Engineer: Which surface of the target does the binder cover?

Analyst: A mostly helical face, with adjoining loops, of a DUF4145 domain-containing protein from Fervidicola ferrireducens. Every structure and change in binding here is predicted, not measured.

Engineer: The target sequence is MITYEDSNIRTYLKIVELCCQNNLIQQGLTILEESLITYILEKMNLNITEIAYREIPSKISYKLKKGEEISEDEVRFINALGKDIFLLLYDIAGIRNDINHCGFRKSASSCTSLKENLNYFLQKARNIIESID

The starting design, a 65-residue minibinder, is MEREKEIAKKKGKLPEYIGKAAKLLEKLAGIPENSPEYEEILLEAVKAMRKIAELAEEIEELEKQ

The two are predicted to dock like this:
């Protein structure tokens, strides 16, 4: 059985790039978000298949954006990986929610800019991961 | 040529492979907390993503020729 390793994150970012090139933007956002969560857990030496652990990165991202108190266990993640990867996760989730509501928003025409957002998130993820390695 | 047609054929399959992996990952949002199915679906999604990577590698090798 093949384990999920650091080399796998670079492969998954390449897949996100293919999503962008093929205009599969929702799929690319989903793959990017889940791949970043898996990467975070691997760096913290946690079981990537445990649902309780997979919820931690999103909780940290929300608390950072809202200025809520970060628990001592959650501070360990920030000390090891920095804030940027969690802030990126928050932004990805926000755009994914915008896709789900695109039909009724005043900025319905902005759906064409979602490809640019995915590409921006992809490049930001690559830079963040390079700085952590 | 025949190589160019094979490349186009494989590239045409990318959306299907990508869609399968993304659908599996989207299922995780609907699974109750502490469900034993969560691990199974996540590992299946990882396997599906590997198939995308294999297809992409095949395309790259054909393009090098």
């Amino acid at each position: 059985m093949i384990t999920y390793e650091d080399s796998n994150i670079r492969t998954y970012l390449k897949i996100v790039e293919l999503c962008c090139q093929n205009n599969l933007i929702q799929q690319g956002l989903t793959i990017l978000e889940e791949s970043l969560i898996t990467y975070i857990l691997e760096k913290m030496n946690l079981n990537i298949t445990e649902i309780a652990y997979r919820e931690i990165p999103s909780k940290i991202s929300y608390k950072l954006k809202k200025g809520e108190e970060i628990s001592e266990d959650e501070v360990r993640f920030i000390n090891a990986l920095g804030k940027d990867i969690f802030l990126l996760l928050y932004d990805i989730a926000g755009i994914r929610n915008d896709i789900n509501h695109c039909g009724f928003r005043k900025s319905a025409s902005s759906c064409t800019s979602l490809k640019e957002n995915l590409n921006y998130f992809l490049q930001k993820a690559r830079n963040i991961i390079e700085s952590i390695d | 040529m025949e190589r160019e047609k094979e490349i186009a054929k494989k590239k045409g399959k990318l959306p299907e492979y990508i869609g399968k992996a993304a659908k599996l990952l989207e299922k995780l949002a609907g699974i109750p907390e502490n469900s034993p199915e969560y691990e199974e679906i996540l590992l299946e999604a990882v396997k599906a993503m590997r198939k995308i990577a294999e297809l992409a590698e095949e395309i790259e090798e054909l393009e090098k020729q």

Would isoleucine in place of the binder's Val46, in helix 2, make predicted binding worse or better?

Analyst: Better. The starting design has no reliable pose, whereas this mutant settles with Ile46 just brushing the target's Tyr12 and Ile48. The extra carbon may help reach that hydrophobic patch, though such light contact explains little. This becomes the best design so far.

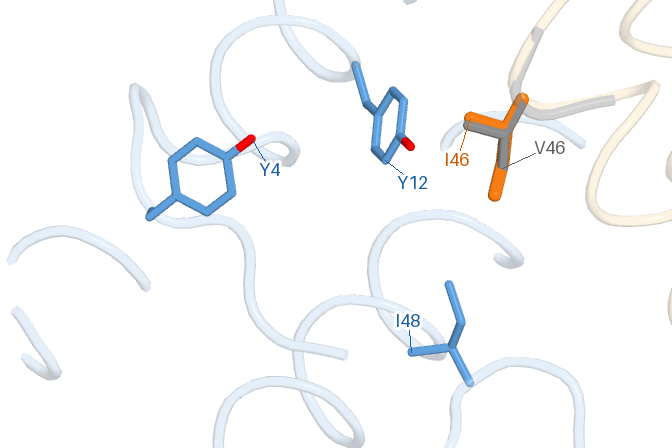
Isoleucine (new, orange) in place of Val46 (old, gray), with target residues Tyr4, Tyr12 and Ile48 in blue. In every panel, a dashed line is a polar contact in that particular model; the text goes by what most predictions agree on, which may be fewer bonds.

Engineer: What happens to affinity with glutamine in place of Tyr38, in helix 2?

Analyst: Predicted affinity falls sharply. Tyrosine rests against the target's Ile51 and Arg54, and the mutant has no dependable pose. Flexible, polar glutamine probably cannot replace the ring's broad surface.

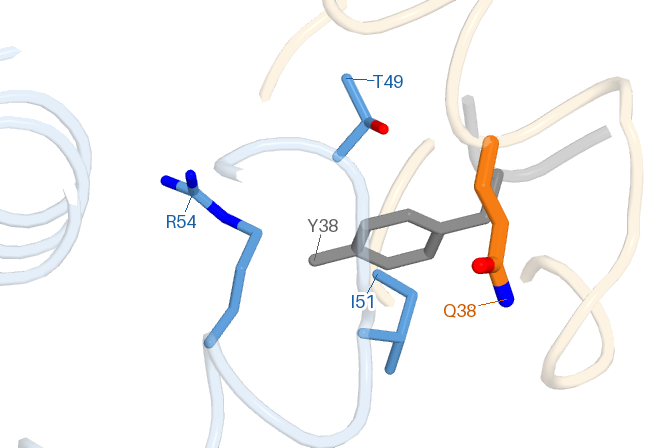
Glutamine in place of Tyr38, with target Thr49, Ile51 and Arg54.

Engineer: How would you classify alanine in place of Ile52, on the same helix?

Analyst: Strongly affinity-reducing, by prediction. Ile52 meets the target's Ile15, a hydrophobic pairing that alanine is likely too short to keep. The placement becomes uncertain.

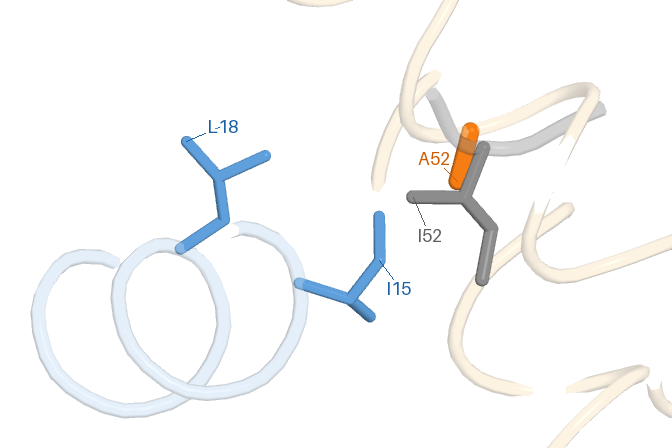
Alanine in place of Ile52, with target Ile15 and Leu18.

Engineer: True or false: histidine in place of Glu39, also in helix 2, boosts affinity.

Analyst: False; computed affinity drops steeply. Glutamate lies against the target's Thr49, and histidine leaves no clear binding arrangement. Shape or charge could matter, but that lone contact doesn't say which.

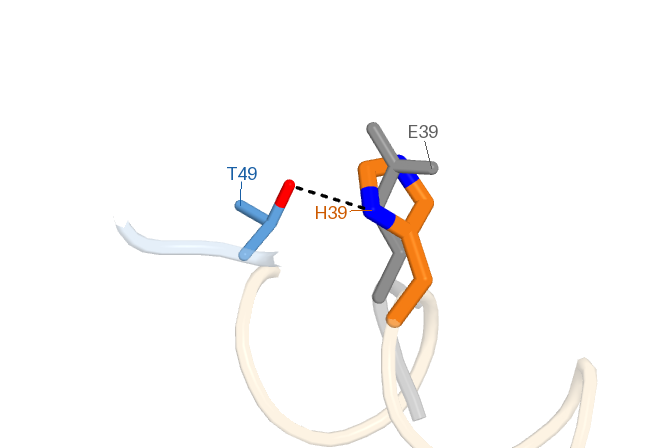
Histidine in place of Glu39, with target Thr49.

Engineer: Would leucine in place of Ala22, in helix 1, be worse or better?

Analyst: Much worse, as modelled. Alanine sits against the target's Gln27, and the mutant finds no convincing fit. There may be room only for a small side chain.

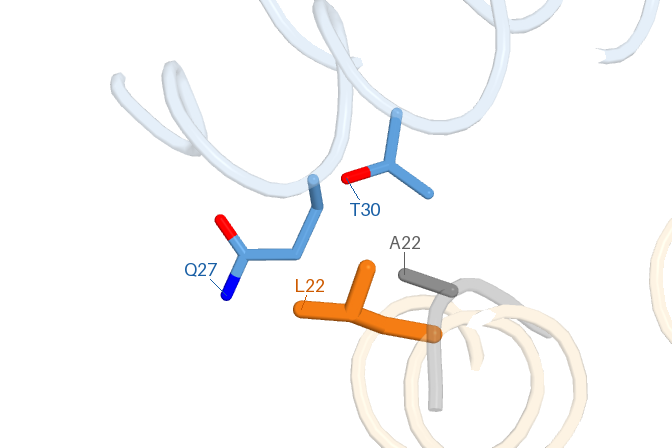
Leucine in place of Ala22, laid onto the earlier pose, with target Gln27 and Thr30.

Engineer: What happens with threonine in place of Glu33, in the loop, plus serine in place of Leu43, in helix 2?

Analyst: Expected affinity falls a long way, and the pose becomes unreliable. Glu33 only grazes the target's Ile51, while Leu43 leans on its Thr49. Losing leucine's bulk is a plausible cause, but the two mutations aren't separated.

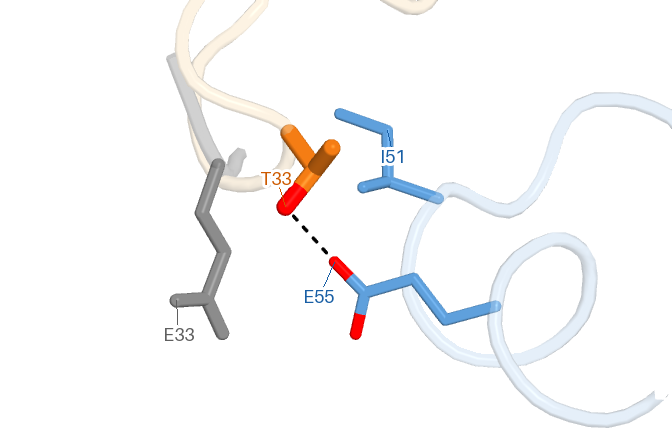
Threonine in place of Glu33, with target Ile51 and Glu55.

Engineer: Is glutamine in place of Arg50, in helix 2, enhancing, reducing or neutral?

Analyst: It is predicted to reduce affinity greatly. Arginine has no persistent contact with the target, yet the mutant has no trustworthy pose. The contacts don't explain this.

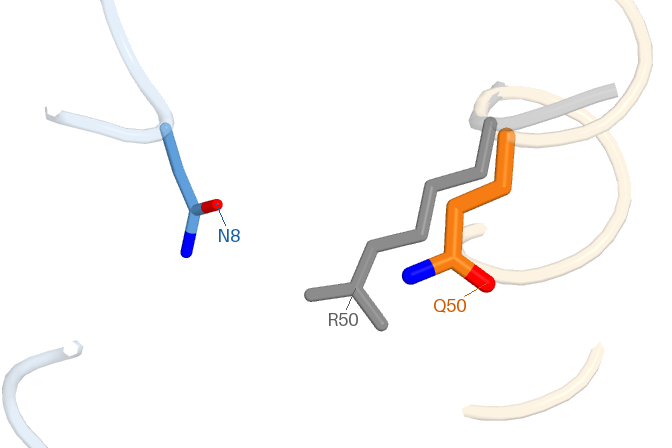
Glutamine in place of Arg50, laid onto the earlier pose, with target Asn8.

Engineer: True or false: phenylalanine in place of Leu25, in helix 1, together with aspartate in place of Glu39, raises affinity.

Analyst: False; predicted affinity goes down. Leucine touches the target's Thr30, Ile31 and Glu34, and phenylalanine keeps only the last two. Asp39 still reaches the target's Thr49, and the binder's Met49 gains contact with the target's Ile31. Either the bulkier ring or the shorter acid could be responsible.

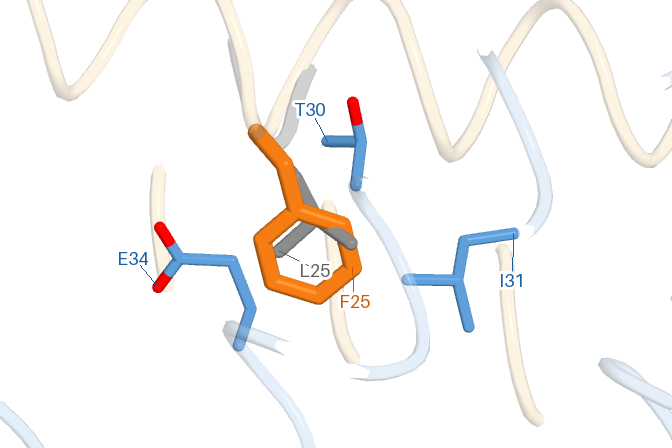
Phenylalanine in place of Leu25, with target Thr30, Ile31 and Glu34.

Engineer: Would histidine in place of Ile52 make binding worse or better?

Analyst: Far worse in the prediction, with no settled pose. A polar ring is probably a poor partner for the target's Ile15. With the alanine result, this suggests the position needs both size and hydrophobicity.

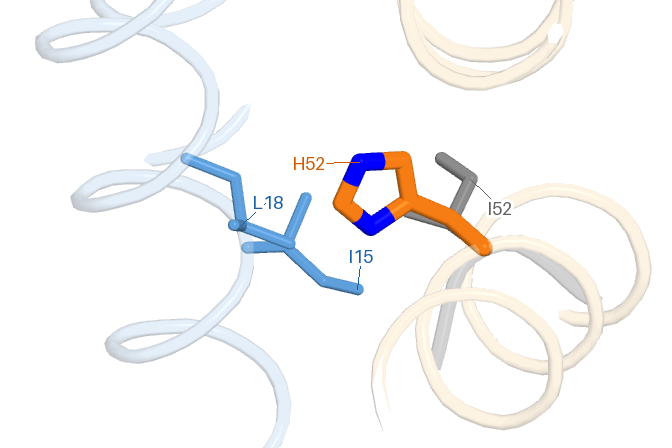
Histidine in place of Ile52, laid onto the earlier pose, with target Ile15 and Leu18.

Engineer: What does lysine in place of Glu26, in helix 1, do to affinity?

Analyst: Modelled affinity falls. Glutamate touches the target's Thr30 and hydrogen-bonds to it. Lysine's charged tip cannot accept a hydrogen bond, which may be why the placement turns uncertain.

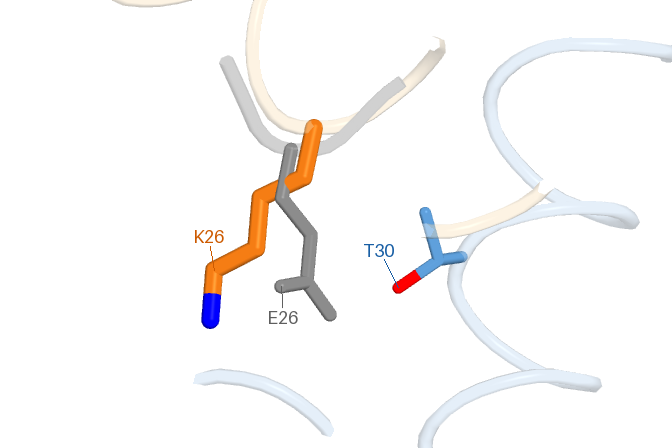
Lysine in place of Glu26, with target Thr30.

Engineer: How do you classify threonine in place of Leu43?

Analyst: Strongly affinity-reducing, as computed. Leucine's contact with the target's Thr49 gives way to an unresolved pose. This time the position changes alone, suggesting that a short polar side chain cannot stand in for leucine.

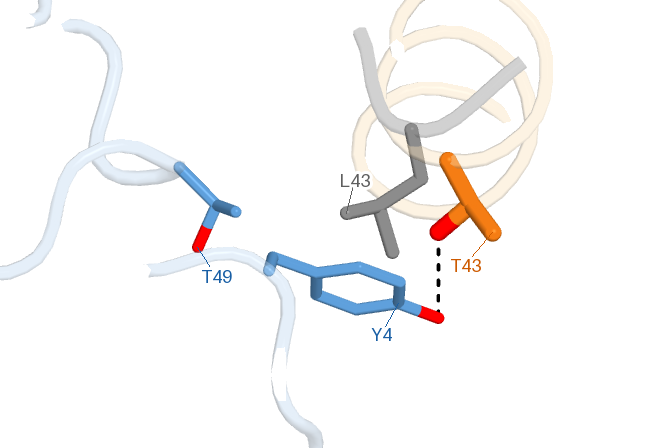
Threonine in place of Leu43, with target Tyr4 and Thr49.

Engineer: True or false: valine in place of Leu25 improves affinity.

Analyst: False; expected affinity plunges, and no reliable pose remains. Valine is hydrophobic too, but it is shorter and less suited to a helix. It probably cannot span the target's Thr30, Ile31 and Glu34 as leucine does.

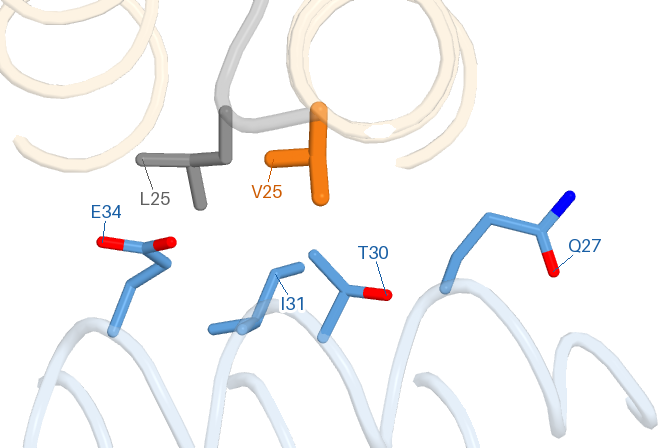
Valine in place of Leu25, with target Gln27, Thr30, Ile31 and Glu34.

Engineer: Would phenylalanine in place of Arg50 be worse or better?

Analyst: Much better, by prediction. Where arginine has no lasting partner, the ring nestles against the target's Ile2, Asn8 and Thr11. It seems to cover surface that a flexible, charged side chain leaves unused. This mutation joins Ile46 in the best design so far.

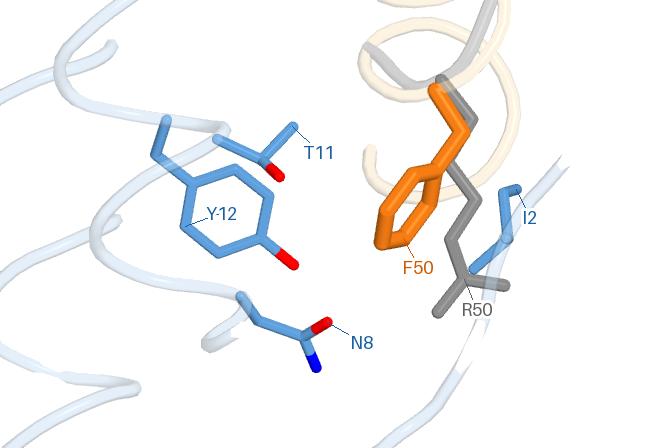
Phenylalanine in place of Arg50, with target Ile2, Asn8, Thr11 and Tyr12.

Engineer: What happens with histidine in place of Lys11, in helix 1?

Analyst: Predicted affinity falls heavily, and the pose becomes doubtful. Lys11 makes no steady contact with the target, so the contacts offer no explanation. An effect on the binder's own fold is possible.

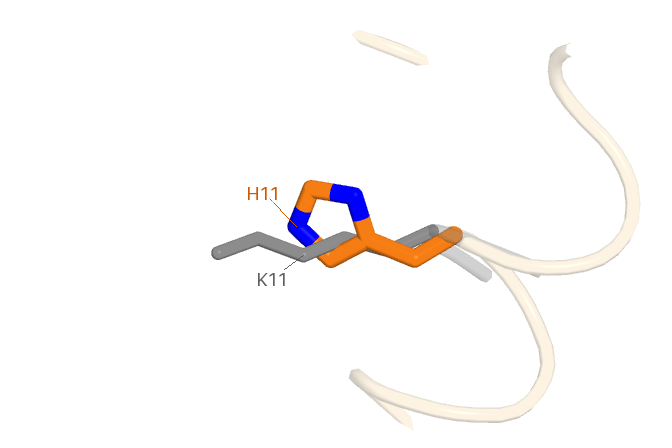
Histidine in place of Lys11, with no target residue close enough to draw.

Engineer: Where would you class leucine in place of Phe50?

Analyst: As strongly affinity-reducing in the prediction. The ring's fit against the target's Ile2, Asn8 and Thr11 gives way to an uncertain placement. Hydrophobicity alone seems insufficient, so phenylalanine's broad, flat shape probably matters.

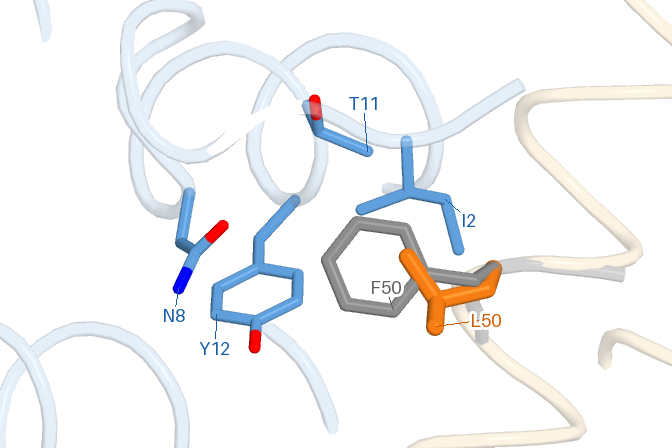
Leucine in place of Phe50, laid onto the earlier pose, with target Ile2, Asn8, Thr11 and Tyr12.

Engineer: True or false: tyrosine in place of Leu25, with valine in place of Leu42 in helix 2, boosts affinity.

Analyst: True; computed affinity goes up. Tyr25 keeps the target's Ile31 and Glu34 but gives up its Thr30. Val42 keeps the target's Thr49 but loses its Arg54. Elsewhere, the binder's Ile46 now presses on the target's Ile48, and the binder's Met49 on the target's Ile31. The binder's Glu26 and Phe50 stop packing against the target's Thr30 and Thr11, respectively.

A larger side chain on one helix and a smaller one on the other may let the binder reseat, but neither mutation can take the credit alone. Both carry forward into the best design so far.

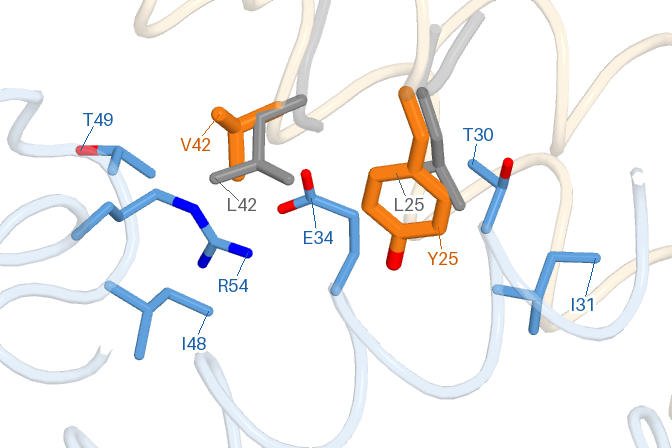
Tyrosine in place of Leu25 and valine in place of Leu42, with target Thr30, Ile31, Glu34, Ile48, Thr49 and Arg54.

Engineer: Would lysine in place of Glu60, late in helix 2, be worse or better?

Analyst: Neither; predicted binding is about the same. Glutamate forms a salt bridge with the target's Lys14, while lysine finds no regular partner. The bridge apparently adds little, perhaps because water competes for both charges. Glu60 stays.

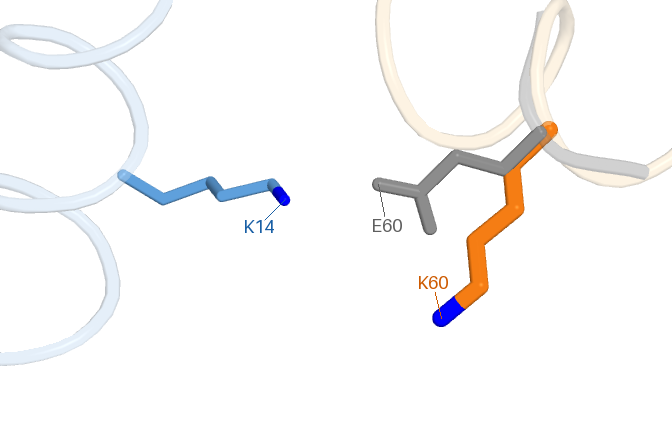
Lysine in place of Glu60, with target Lys14.

Engineer: What happens with arginine in place of Met49 and threonine in place of Glu60, both in helix 2?

Analyst: Expected affinity falls sharply, with no credible pose. Met49 lies among the target's Tyr12, Ile15 and Ile31, and threonine cannot keep the salt bridge to its Lys14. Since the previous mutant tolerates losing that bridge, a charge in the hydrophobic patch is the likelier cause, though it isn't tested alone.

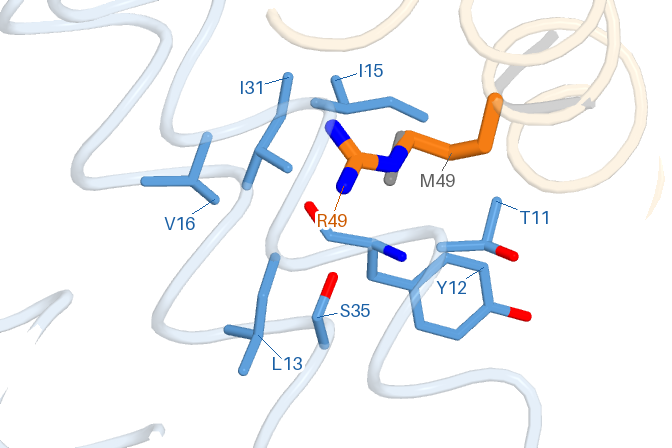
Arginine in place of Met49, laid onto the earlier pose, with target residues including Tyr12, Ile15 and Ile31.

Engineer: Which design is best overall?

Analyst: The one carrying Tyr25, Val42, Ile46 and Phe50. It has a confidently modelled interface and is predicted to bind far better than the start.

Its sequence is MEREKEIAKKKGKLPEYIGKAAKLYEKLAGIPENSPEYEEIVLEAIKAMFKIAELAEEIEELEKQ

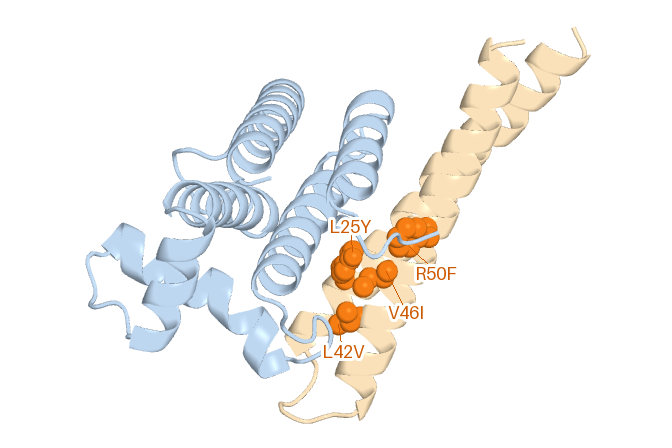
The final complex, with the target pale blue, the binder pale orange and side chains that differ from the start as orange spheres.

Engineer: So what does this target want from a binder?

Analyst: The predictions favor mostly hydrophobic packing from both helices. On helix 2, they favor aromatic rings at Phe50, against the target's Ile2, and at Tyr38, against its Thr49, Ile51 and Arg54. Nonpolar Ile46, Met49 and Ile52 cover the target's Ile48, Tyr12, Ile15 and Ile31, while the binder's Glu39, Val42 and Leu43 gather around the target's Thr49.

On helix 1, they favor a small Ala22 by the target's Gln27, a hydrogen-bond acceptor at Glu26 for its Thr30, and Tyr25, when paired with Val42, against its Ile31 and Glu34. The binder's Pro15 and Ile18 also touch the target's Leu24, but are untested.

The predictions argue against short or polar replacements at binder positions 38, 43 and 52, valine at 25, bulk at 22, lysine at 26, histidine at 11 or 39, losing the ring at 50, and probably charge at 49. The salt bridge from Glu60 appears dispensable.